Scientist: The target is a bacterial response regulator: MKKILIAEDDPMLADIYSRKFEIGGFEVILASTGLEAVNKARETKPDVILLDLVLPEIDGFEALKQIREDKNLDKTKIIISSNLSQEDERQRAEDLGANGFITKANFTPQEMIEKVQEALLDN

The starting nanobody, numbered sequentially along its chain, is: QVQLQESGGGLVQAGGSLRLSCAASGRTFSDLIMGWFRQAPGKEREFVTAISSLGSATNYADSVKGRFTISRDNAKNTAYLQMNSLKPEDTAVYYCAGTRFIGFKRASAINYWGQGTQVTVSS

A model of the two together, with the target as the first chain:
């Protein structure tokens, strides 16, 4: 069973994601702050992280940076989630080692699952 | 394709209550995230509230938390907005909104709009 860590502080989005990924056969782990995301990534070593850019404590970019600095997580796939498609946000996420980028305004929950599944197939 | 029609708007004294309804026609109401936006004179259309497709989770703008309640009845293809403790600042045209996208707080992510219903709160 694939393990996904979802870092999202909006409870409605977290509920939408959890339901869709559970139906998709994932074990779901939730984090509501950037620090919680980093800690749970280290603790659980998920196969993939869906990481929102806007998070309390540390933001998604800082969390991405810290996760990519951990050698035990170097194979974990990370998909950044943003409210708006900003080219500088996309480029910065790629530069920091993200495997994908989702613009919430353009993705359905099903398309988001498909993006995560694509990232897990890529090596 | 979905068509949305609001009802229940009107004039109310400050401190009063109104209940708005949004009736949907067409297919797949139960697949949509439903919500409400509002637009006051001279201002941009702003997010008020949303409810997940199964009704399991909700989100409220800070300005309406504790006073407004969104609900839905999928058997009747209808969403509702109960507005209590109304203030003059709540005066606006209220638009029912439906979307398949996870970015439901952004007007640009909304797939379907109602025609709007006027709510006027007198001091």
């Amino acid at each position: 069973m694939k393990k996904i860590l979802i870092a999202e502080d909006d409870p409605m989005l977290a509920d939408i994601y959890s339901r869709k990924f559970e139906i998709g056969g994932f074990e779901v782990i939730l984090a509501s702050t950037g620090l919680e995301a980093v800690n749970k990534a280290r603790e659980t070593k998920p196969d993939v992280i869906l990481l929102d850019l806007v998070l309390p404590e540390i933001d998604g970019f800082e969390a991405l940076k810290q996760i990519r600095e951990d050698k035990n997580l170097d194979k974990t796939k990370i998909i950044i989630s943003s409210n708006l498609s900003q080219e500088d946000e996309r480029q910065r996420a790629e530069d920091l080692g993200a495997n994908g980028f989702i613009t919430k305004a353009n993705f359905t929950p099903q398309e988001m699952i498909e993006k995560v599944q694509e990232a897990l197939l890529d090596n | 394709q979905v068509q949305l029609q609001e009802s229940g708007g009107g004039l109310v004294q400050a401190g009063g209550s109104l209940r708005l309804s949004c009736a949907a026609s067409g297919r797949t109401f139960s697949d949509l995230i439903m919500g409400w936006f509002r637009q006051a004179p001279g201002k941009e259309r702003e997010f008020v509230t949303a409810i997940s497709s199964l009704g399991s989770a909700t989100n409220y703008a800070d300005s309406v938390k504790g006073r407004f309640t969104i609900s839905r009845d999928n058997a009747k293809n209808t969403a509702y907005l109960q507005m209590n403790s109304l203030k003059p600042e709540d005066t606006a045209v209220y638009y029912c909104a439906g979307t398949r996208f996870i970015g439901f707080k952004r007007a640009s992510a909304i797939n379907y709009w109602g025609q709007g219903t006027q709510v006027t709160v007198s001091s």

Colleague: Every structure and binding effect we discuss is a computed prediction, not a measurement.

Scientist: How do the binder mutations Ser56→Asn and Ala109→Glu look for binding?

Colleague: Poor; predicted binding deteriorates. In the baseline, CDR2's Ser56 hydrogen-bonds to target Asp15 and Arg19, and CDR3's Ala109 rests against target Ala105. The variant has no reliable pose, so either mutation could be responsible.

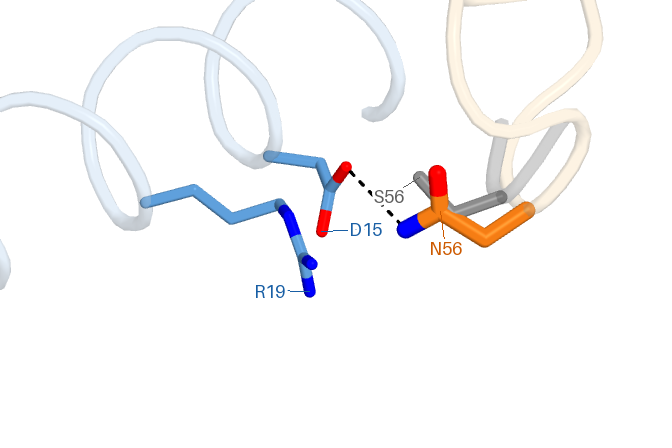
Ser56→Asn near target Asp15 and Arg19, with the old side chain gray, the new one orange and target residues blue. In every panel, a dashed line is a polar contact in that particular model; a bond that most other predictions lack is treated as absent in the text.

Scientist: Where does Ser56→Phe with Phe101→Tyr and Ile102→Leu stand against the baseline?

Colleague: About level in the predictions. In CDR3, Leu102 adds contacts with target Leu13, Thr108 and Met112, while Tyr101 loses target Ala105. Phe56 leans on target Arg19 but cannot make serine's hydrogen bonds. Gains and losses may cancel, and the baseline stays.

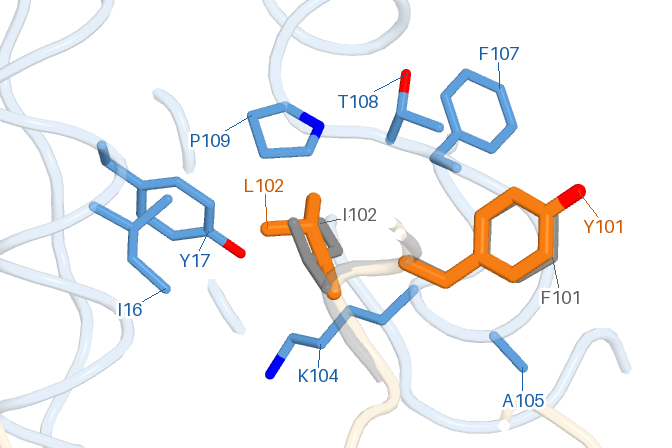
Ile102→Leu and Phe101→Tyr near target Tyr17, Phe107 and Pro109.

Scientist: Are Asn59→Arg and Ala109→Ile harmful or helpful to the complex?

Colleague: Very harmful, as modelled. CDR2's Asn59 hydrogen-bonds to target Asp10 and touches Met12. Arginine could in principle pair with that aspartate, but no dependable pose emerges. Both replacements are bulkier, so crowding is possible.

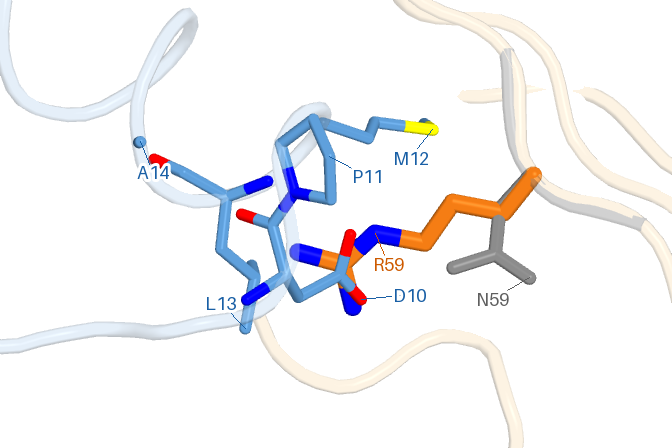
Asn59→Arg near target Asp10 and Met12, with the variant laid onto the baseline's pose.

Scientist: Does binding get worse or better with Ser56→Asp and Phe101→Thr?

Colleague: Worse, the predictions say, and the pose is uncertain. Binder Phe101 lies along the target loop from Ala105 to Thr108, a stretch threonine is probably too short to cover. Asp56 might also be repelled by target Asp15.

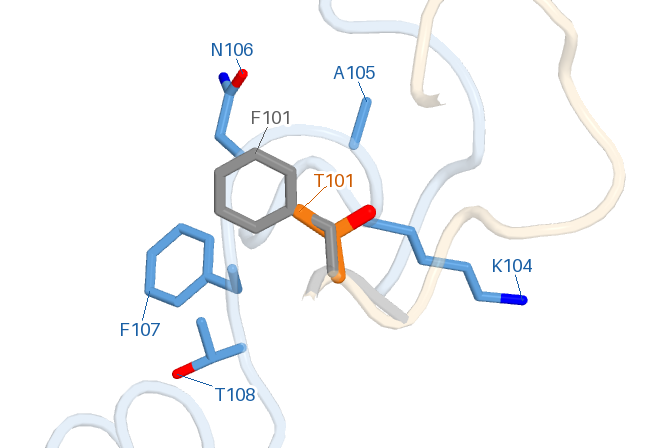
Phe101→Thr beside the target loop from Lys104 to Thr108.

Scientist: How do Arg106→Ser and Ala109→Leu look?

Colleague: Very poor; predicted binding falls sharply, with no settled pose. Serine lacks the long chain that CDR3's Arg106 lays against target Leu84, and leucine adds bulk facing target Ala105. Every enlargement of binder Ala109 so far accompanies a loss, though never as a lone mutation.

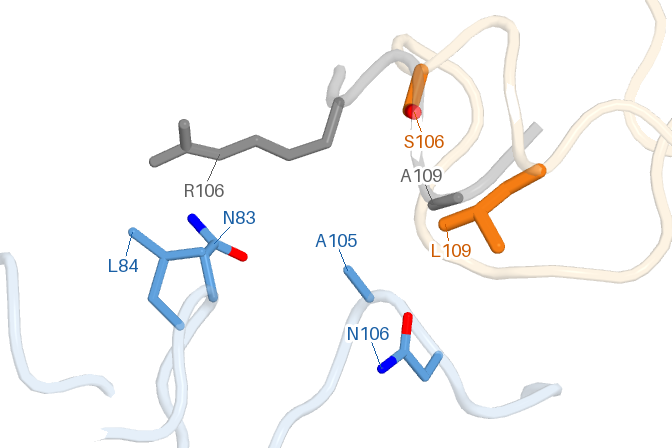
Ala109→Leu and Arg106→Ser near target Leu84 and Ala105.

Scientist: Where do Ile102→Trp and Arg106→Leu leave us?

Colleague: Far behind the baseline in predicted binding, without a credible pose. Binder Ile102 sits among target Tyr17, Lys104, Phe107 and Pro109, its backbone hydrogen-bonded to Phe107. Tryptophan may be too large for that pocket, although losing Arg106's contact could also matter.

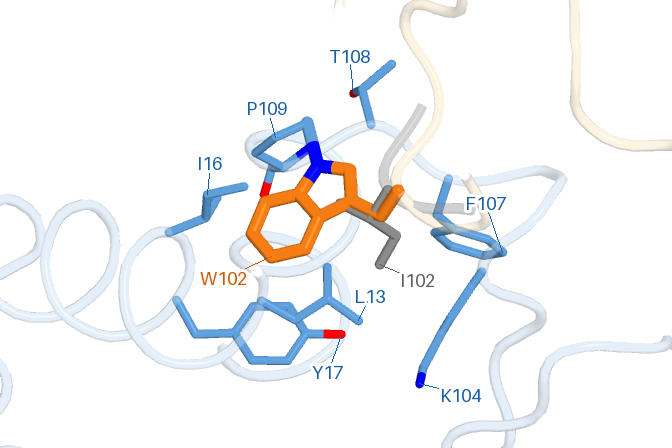
Ile102→Trp among target Tyr17, Lys104, Phe107 and Pro109.

Scientist: Do Ala50→Ile and Ser52→Leu harm or help?

Colleague: They are predicted to do a lot of harm. In CDR2, Ala50 touches target Met12, and Ser52 just grazes Met12 and Ile16. Larger hydrophobic groups sound suited to those partners, but the variant cannot be placed reliably, perhaps for lack of room.

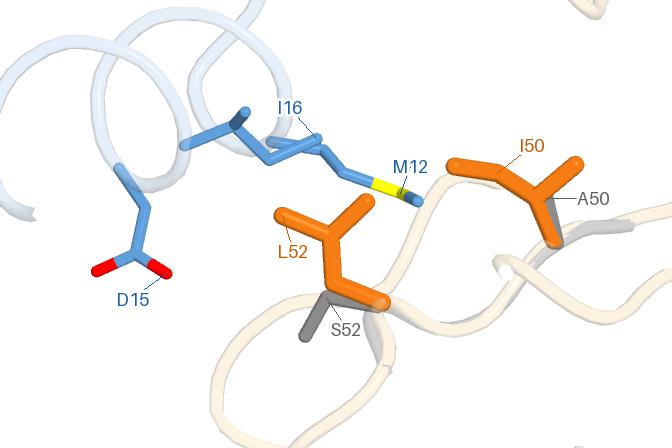
Ser52→Leu and Ala50→Ile near target Met12 and Ile16, with the variant laid onto the baseline's pose.

Scientist: Is binding worse or better with just Phe101→Tyr and Ile102→Leu?

Colleague: Better, as computed, and this becomes the baseline. Tyr101 keeps the whole loop contact. Leu102 again reaches target Leu13, Thr108 and Met112, and now its backbone hydrogen-bonds to Lys104 as well as Phe107. Leucine branches farther from the backbone than isoleucine, which may fill the pocket better. The second step differs only by Phe56, so that residue apparently cancels the pair's benefit.

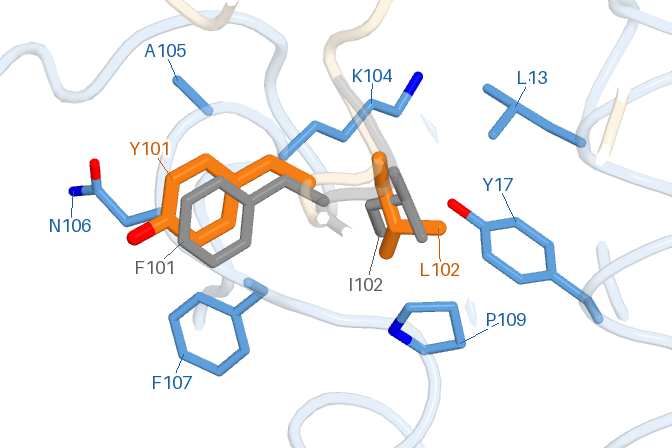
Ile102→Leu and Phe101→Tyr near target Leu13, Tyr17, Lys104 and Phe107.

Scientist: What is the outlook for Asn59→Lys and Phe104→Leu?

Colleague: Very poor; modelled binding deteriorates badly. CDR3's Phe104 covers target Met12 and Leu13, and leucine offers less surface. Lysine, like arginine earlier, yields no trustworthy pose despite the opposite charge on target Asp10.

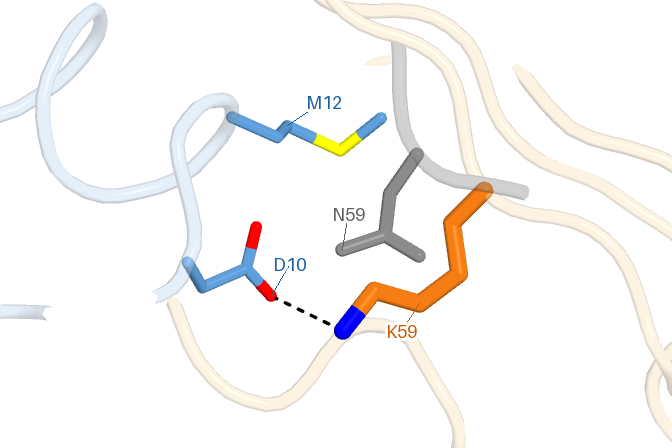
Asn59→Lys near target Asp10 and Met12.

Scientist: Where does the variant with Asn59→Leu, Leu102→Thr and Phe104→Met stand?

Colleague: Far behind, by prediction, with its placement unresolved. Leu59 cannot hydrogen-bond to target Asp10, Thr102 is small and polar for a largely hydrophobic pocket, and Met104 has no ring to lay over target Met12 and Leu13. Any of these could contribute.

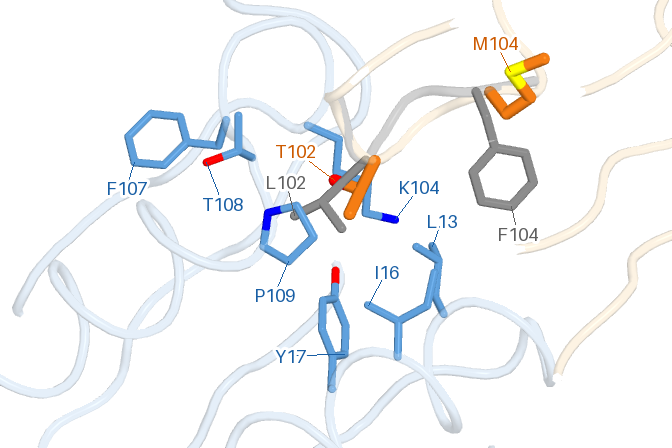
Leu102→Thr and Phe104→Met near target Leu13, Tyr17 and Phe107, with the variant laid onto the baseline's pose.

Scientist: Are Gly55→Asn and Phe104→Tyr harmful or helpful?

Colleague: Helpful in the predictions, so both carry forward. Tyr104 keeps the packing on target Met12 and Leu13, and now also touches and hydrogen-bonds to Asp10, presumably through its hydroxyl. CDR2 position 55 has no stable target contact before or after, making tyrosine the likelier cause, though it isn't tested alone.

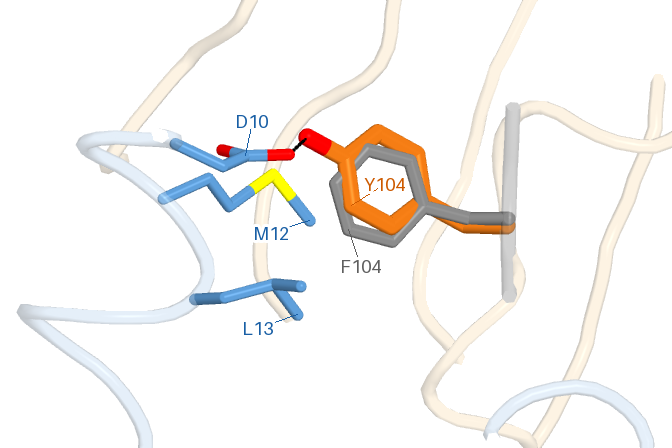
Phe104→Tyr near target Asp10, Met12 and Leu13.

Scientist: Do Tyr101→Asn and Ala109→Gly make binding worse or better?

Colleague: Much worse, most likely, going by the models. Asn101 only brushes the target loop that tyrosine covers, and Gly109, with no methyl group, loses target Ala105. Both remove packing from the same loop, which plausibly explains the drop.

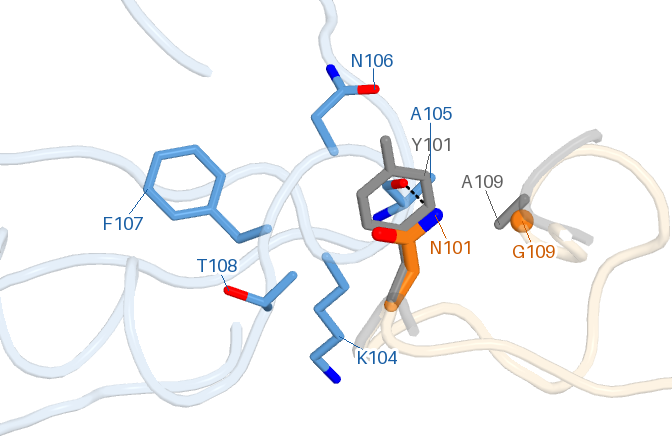
Tyr101→Asn and Ala109→Gly beside the target loop from Lys104 to Thr108.

Scientist: How do Ile33→Val, Ala57→Gly and Tyr104→Trp look?

Colleague: Very poor for predicted binding, and no convincing pose remains. CDR1's Ile33 and CDR2's Ala57 both touch target Met12, and Ala57 also meets Asp15. Trimming them may loosen that packing, while tryptophan lacks tyrosine's hydroxyl for target Asp10.

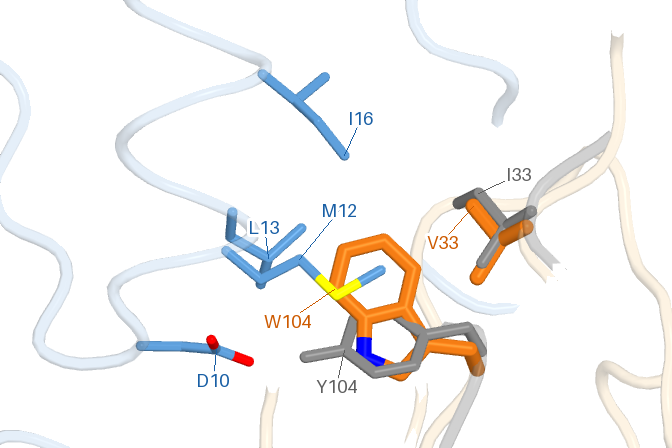
Tyr104→Trp and Ile33→Val near target Asp10, Met12 and Leu13.

Scientist: Where do Leu54→Gly, Ser56→Pro and Arg106→Ile stand against the baseline?

Colleague: Ahead in predicted binding, and all three join it. Arg106 touches target Asn83 and Leu84, whereas Ile106 touches Asn83 and Ala105, so a compact hydrophobic group may sit better against the Ala105 loop. By now Ser56 has lost its target contacts, and neither 54 nor 56 holds a stable one before or after. They could reshape CDR2, but the contacts don't settle the credit.

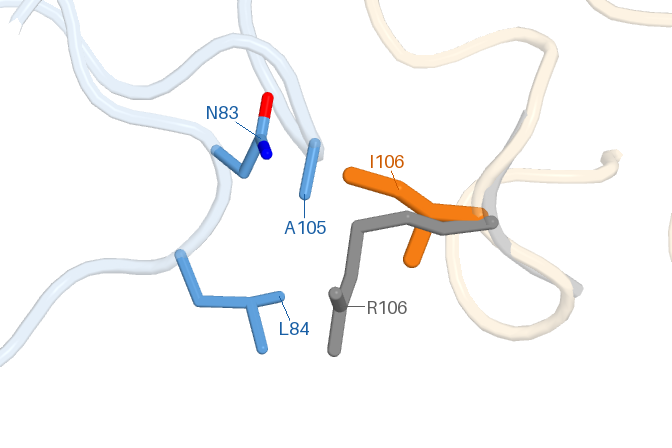
Arg106→Ile near target Asn83, Leu84 and Ala105.

Scientist: Would Leu102→Ile, Tyr104→Phe and Ile106→Arg harm or help?

Colleague: The prediction is severe harm, with no reliable pose. These restore the starting residues, giving up Leu102's wider reach, Tyr104's bond to target Asp10 and Ile106's contact with target Ala105. That supports their joint value, but doesn't explain why the pose is lost when the starting design has one.

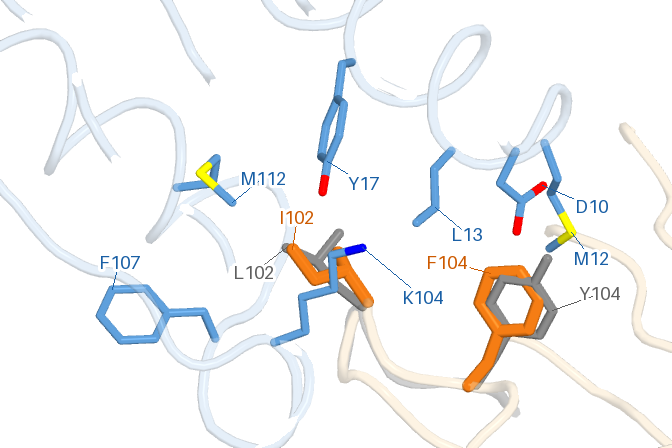
Leu102→Ile and Tyr104→Phe near target Asp10, Leu13, Tyr17 and Phe107.

Scientist: Is binding worse or better with Tyr101→Glu and Leu102→Trp?

Colleague: Far worse, as computed, and the model finds no secure placement. Glutamate swaps the ring along the target's Ala105 to Thr108 loop for a charge, and tryptophan may again overfill the pocket by target Tyr17 and Phe107.

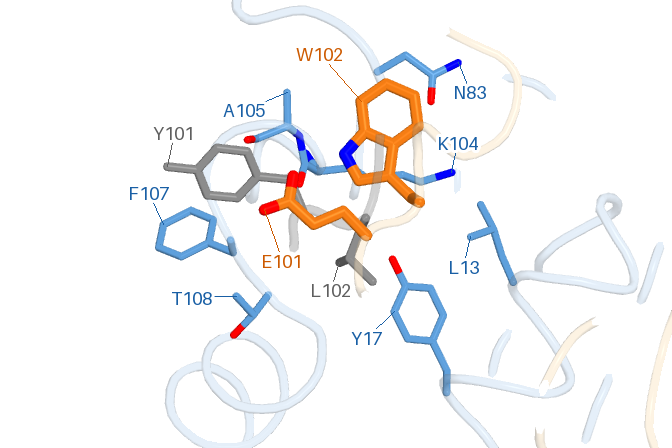
Leu102→Trp and Tyr101→Glu near target Tyr17, Phe107 and Thr108.

Scientist: How do Ala57→Tyr, Asn59→Pro and Arg100→Tyr look?

Colleague: Unremarkable, with predicted binding about unchanged, so the baseline stays. Tyr57 keeps target Met12 and trades Asp15 for Pro11. Pro59 touches Met12 but loses the bond to target Asp10. CDR3's Tyr100 only skims target Thr108, where arginine packs, and Pro109.

Nearby, binder Ser52 leaves target Ile16, and binder Asn55 shifts from Arg19 to Met12, hydrogen-bonding to its backbone. Binder Gly54's backbone gains a bond to target Arg19. These new contacts may offset the losses.

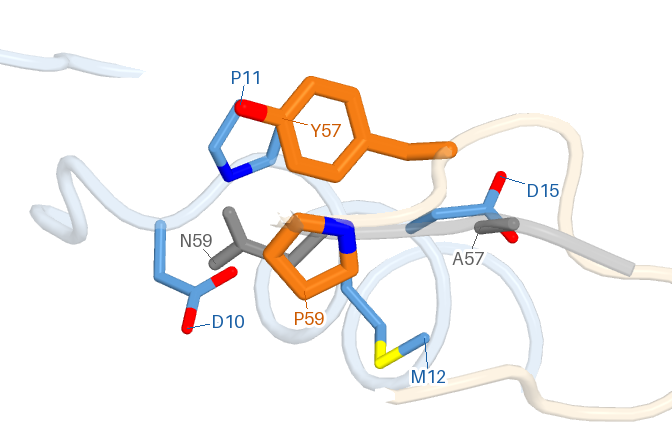
Ala57→Tyr and Asn59→Pro near target Asp10, Pro11, Met12 and Asp15.

Scientist: Where does the variant with Tyr101→Leu, Tyr104→Trp and Ile106→Leu stand?

Colleague: Far behind the baseline in the predictions. Leu101 retains only target Phe107 from the loop. Trp104 still lies against target Asp10, Met12 and Leu13, but without the hydrogen bond. Leu106 exchanges target Asn83 and Ala105 for Leu84. Keeping side chains hydrophobic seems insufficient without the matching shape.

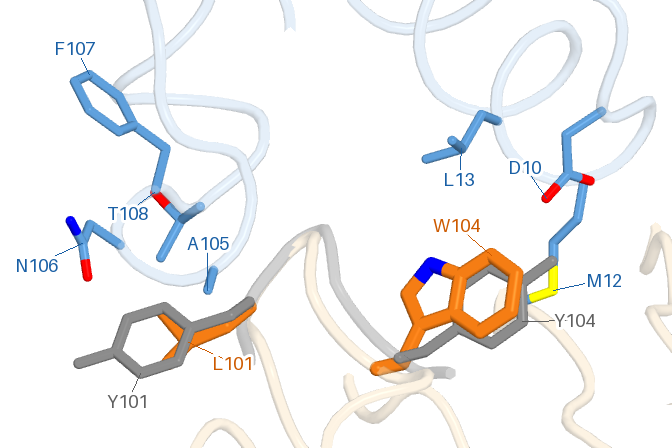
Tyr101→Leu and Tyr104→Trp near target Asp10, Met12 and Phe107.

Scientist: Which design is best overall?

Colleague: The one carrying Leu54→Gly, Gly55→Asn, Ser56→Pro, Phe101→Tyr, Ile102→Leu, Phe104→Tyr and Arg106→Ile. It is predicted to bind far better than the start, with a confidently modelled interface.

Its sequence is: QVQLQESGGGLVQAGGSLRLSCAASGRTFSDLIMGWFRQAPGKEREFVTAISSGNPATNYADSVKGRFTISRDNAKNTAYLQMNSLKPEDTAVYYCAGTRYLGYKIASAINYWGQGTQVTVSS

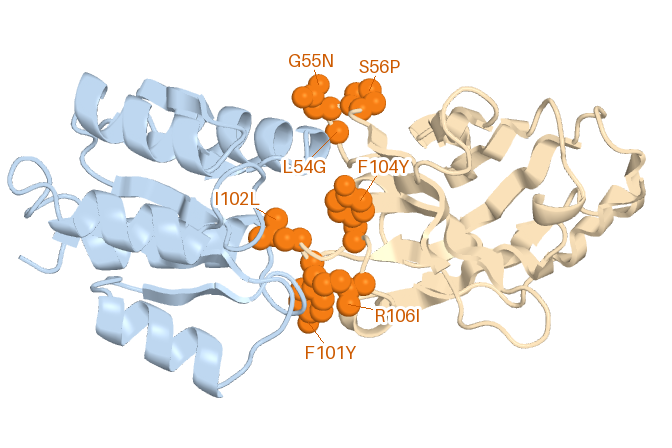
The whole final complex, with the target pale blue, the binder pale orange and side chains that differ from the start as orange spheres.

Scientist: What does this target want from a binder?

Colleague: The predictions favor a closely fitted CDR3. Binder position 101 suits an aromatic ring along the target's Ala105 to Thr108 loop. Position 102 suits leucine in the pocket around target Leu13, Tyr17, Phe107 and Met112, with backbone hydrogen bonds from 102 and Gly103 securing the loop. At 104, tyrosine both covers target Met12 and Leu13 and bonds to Asp10. Isoleucine at 106 and alanine at 109 flank target Ala105.

Around target Met12, the predictions favor keeping binder Ile33, small residues at 50 and 52, and a compact one at 59, where asparagine's hydrogen bond appears replaceable. They argue against longer side chains at 59, enlarging or removing Ala109's methyl, tryptophan at 102 or 104, losing the ring at 101 or 104, and phenylalanine at 56. Since every step combines mutations, most of these single-position preferences remain inferences.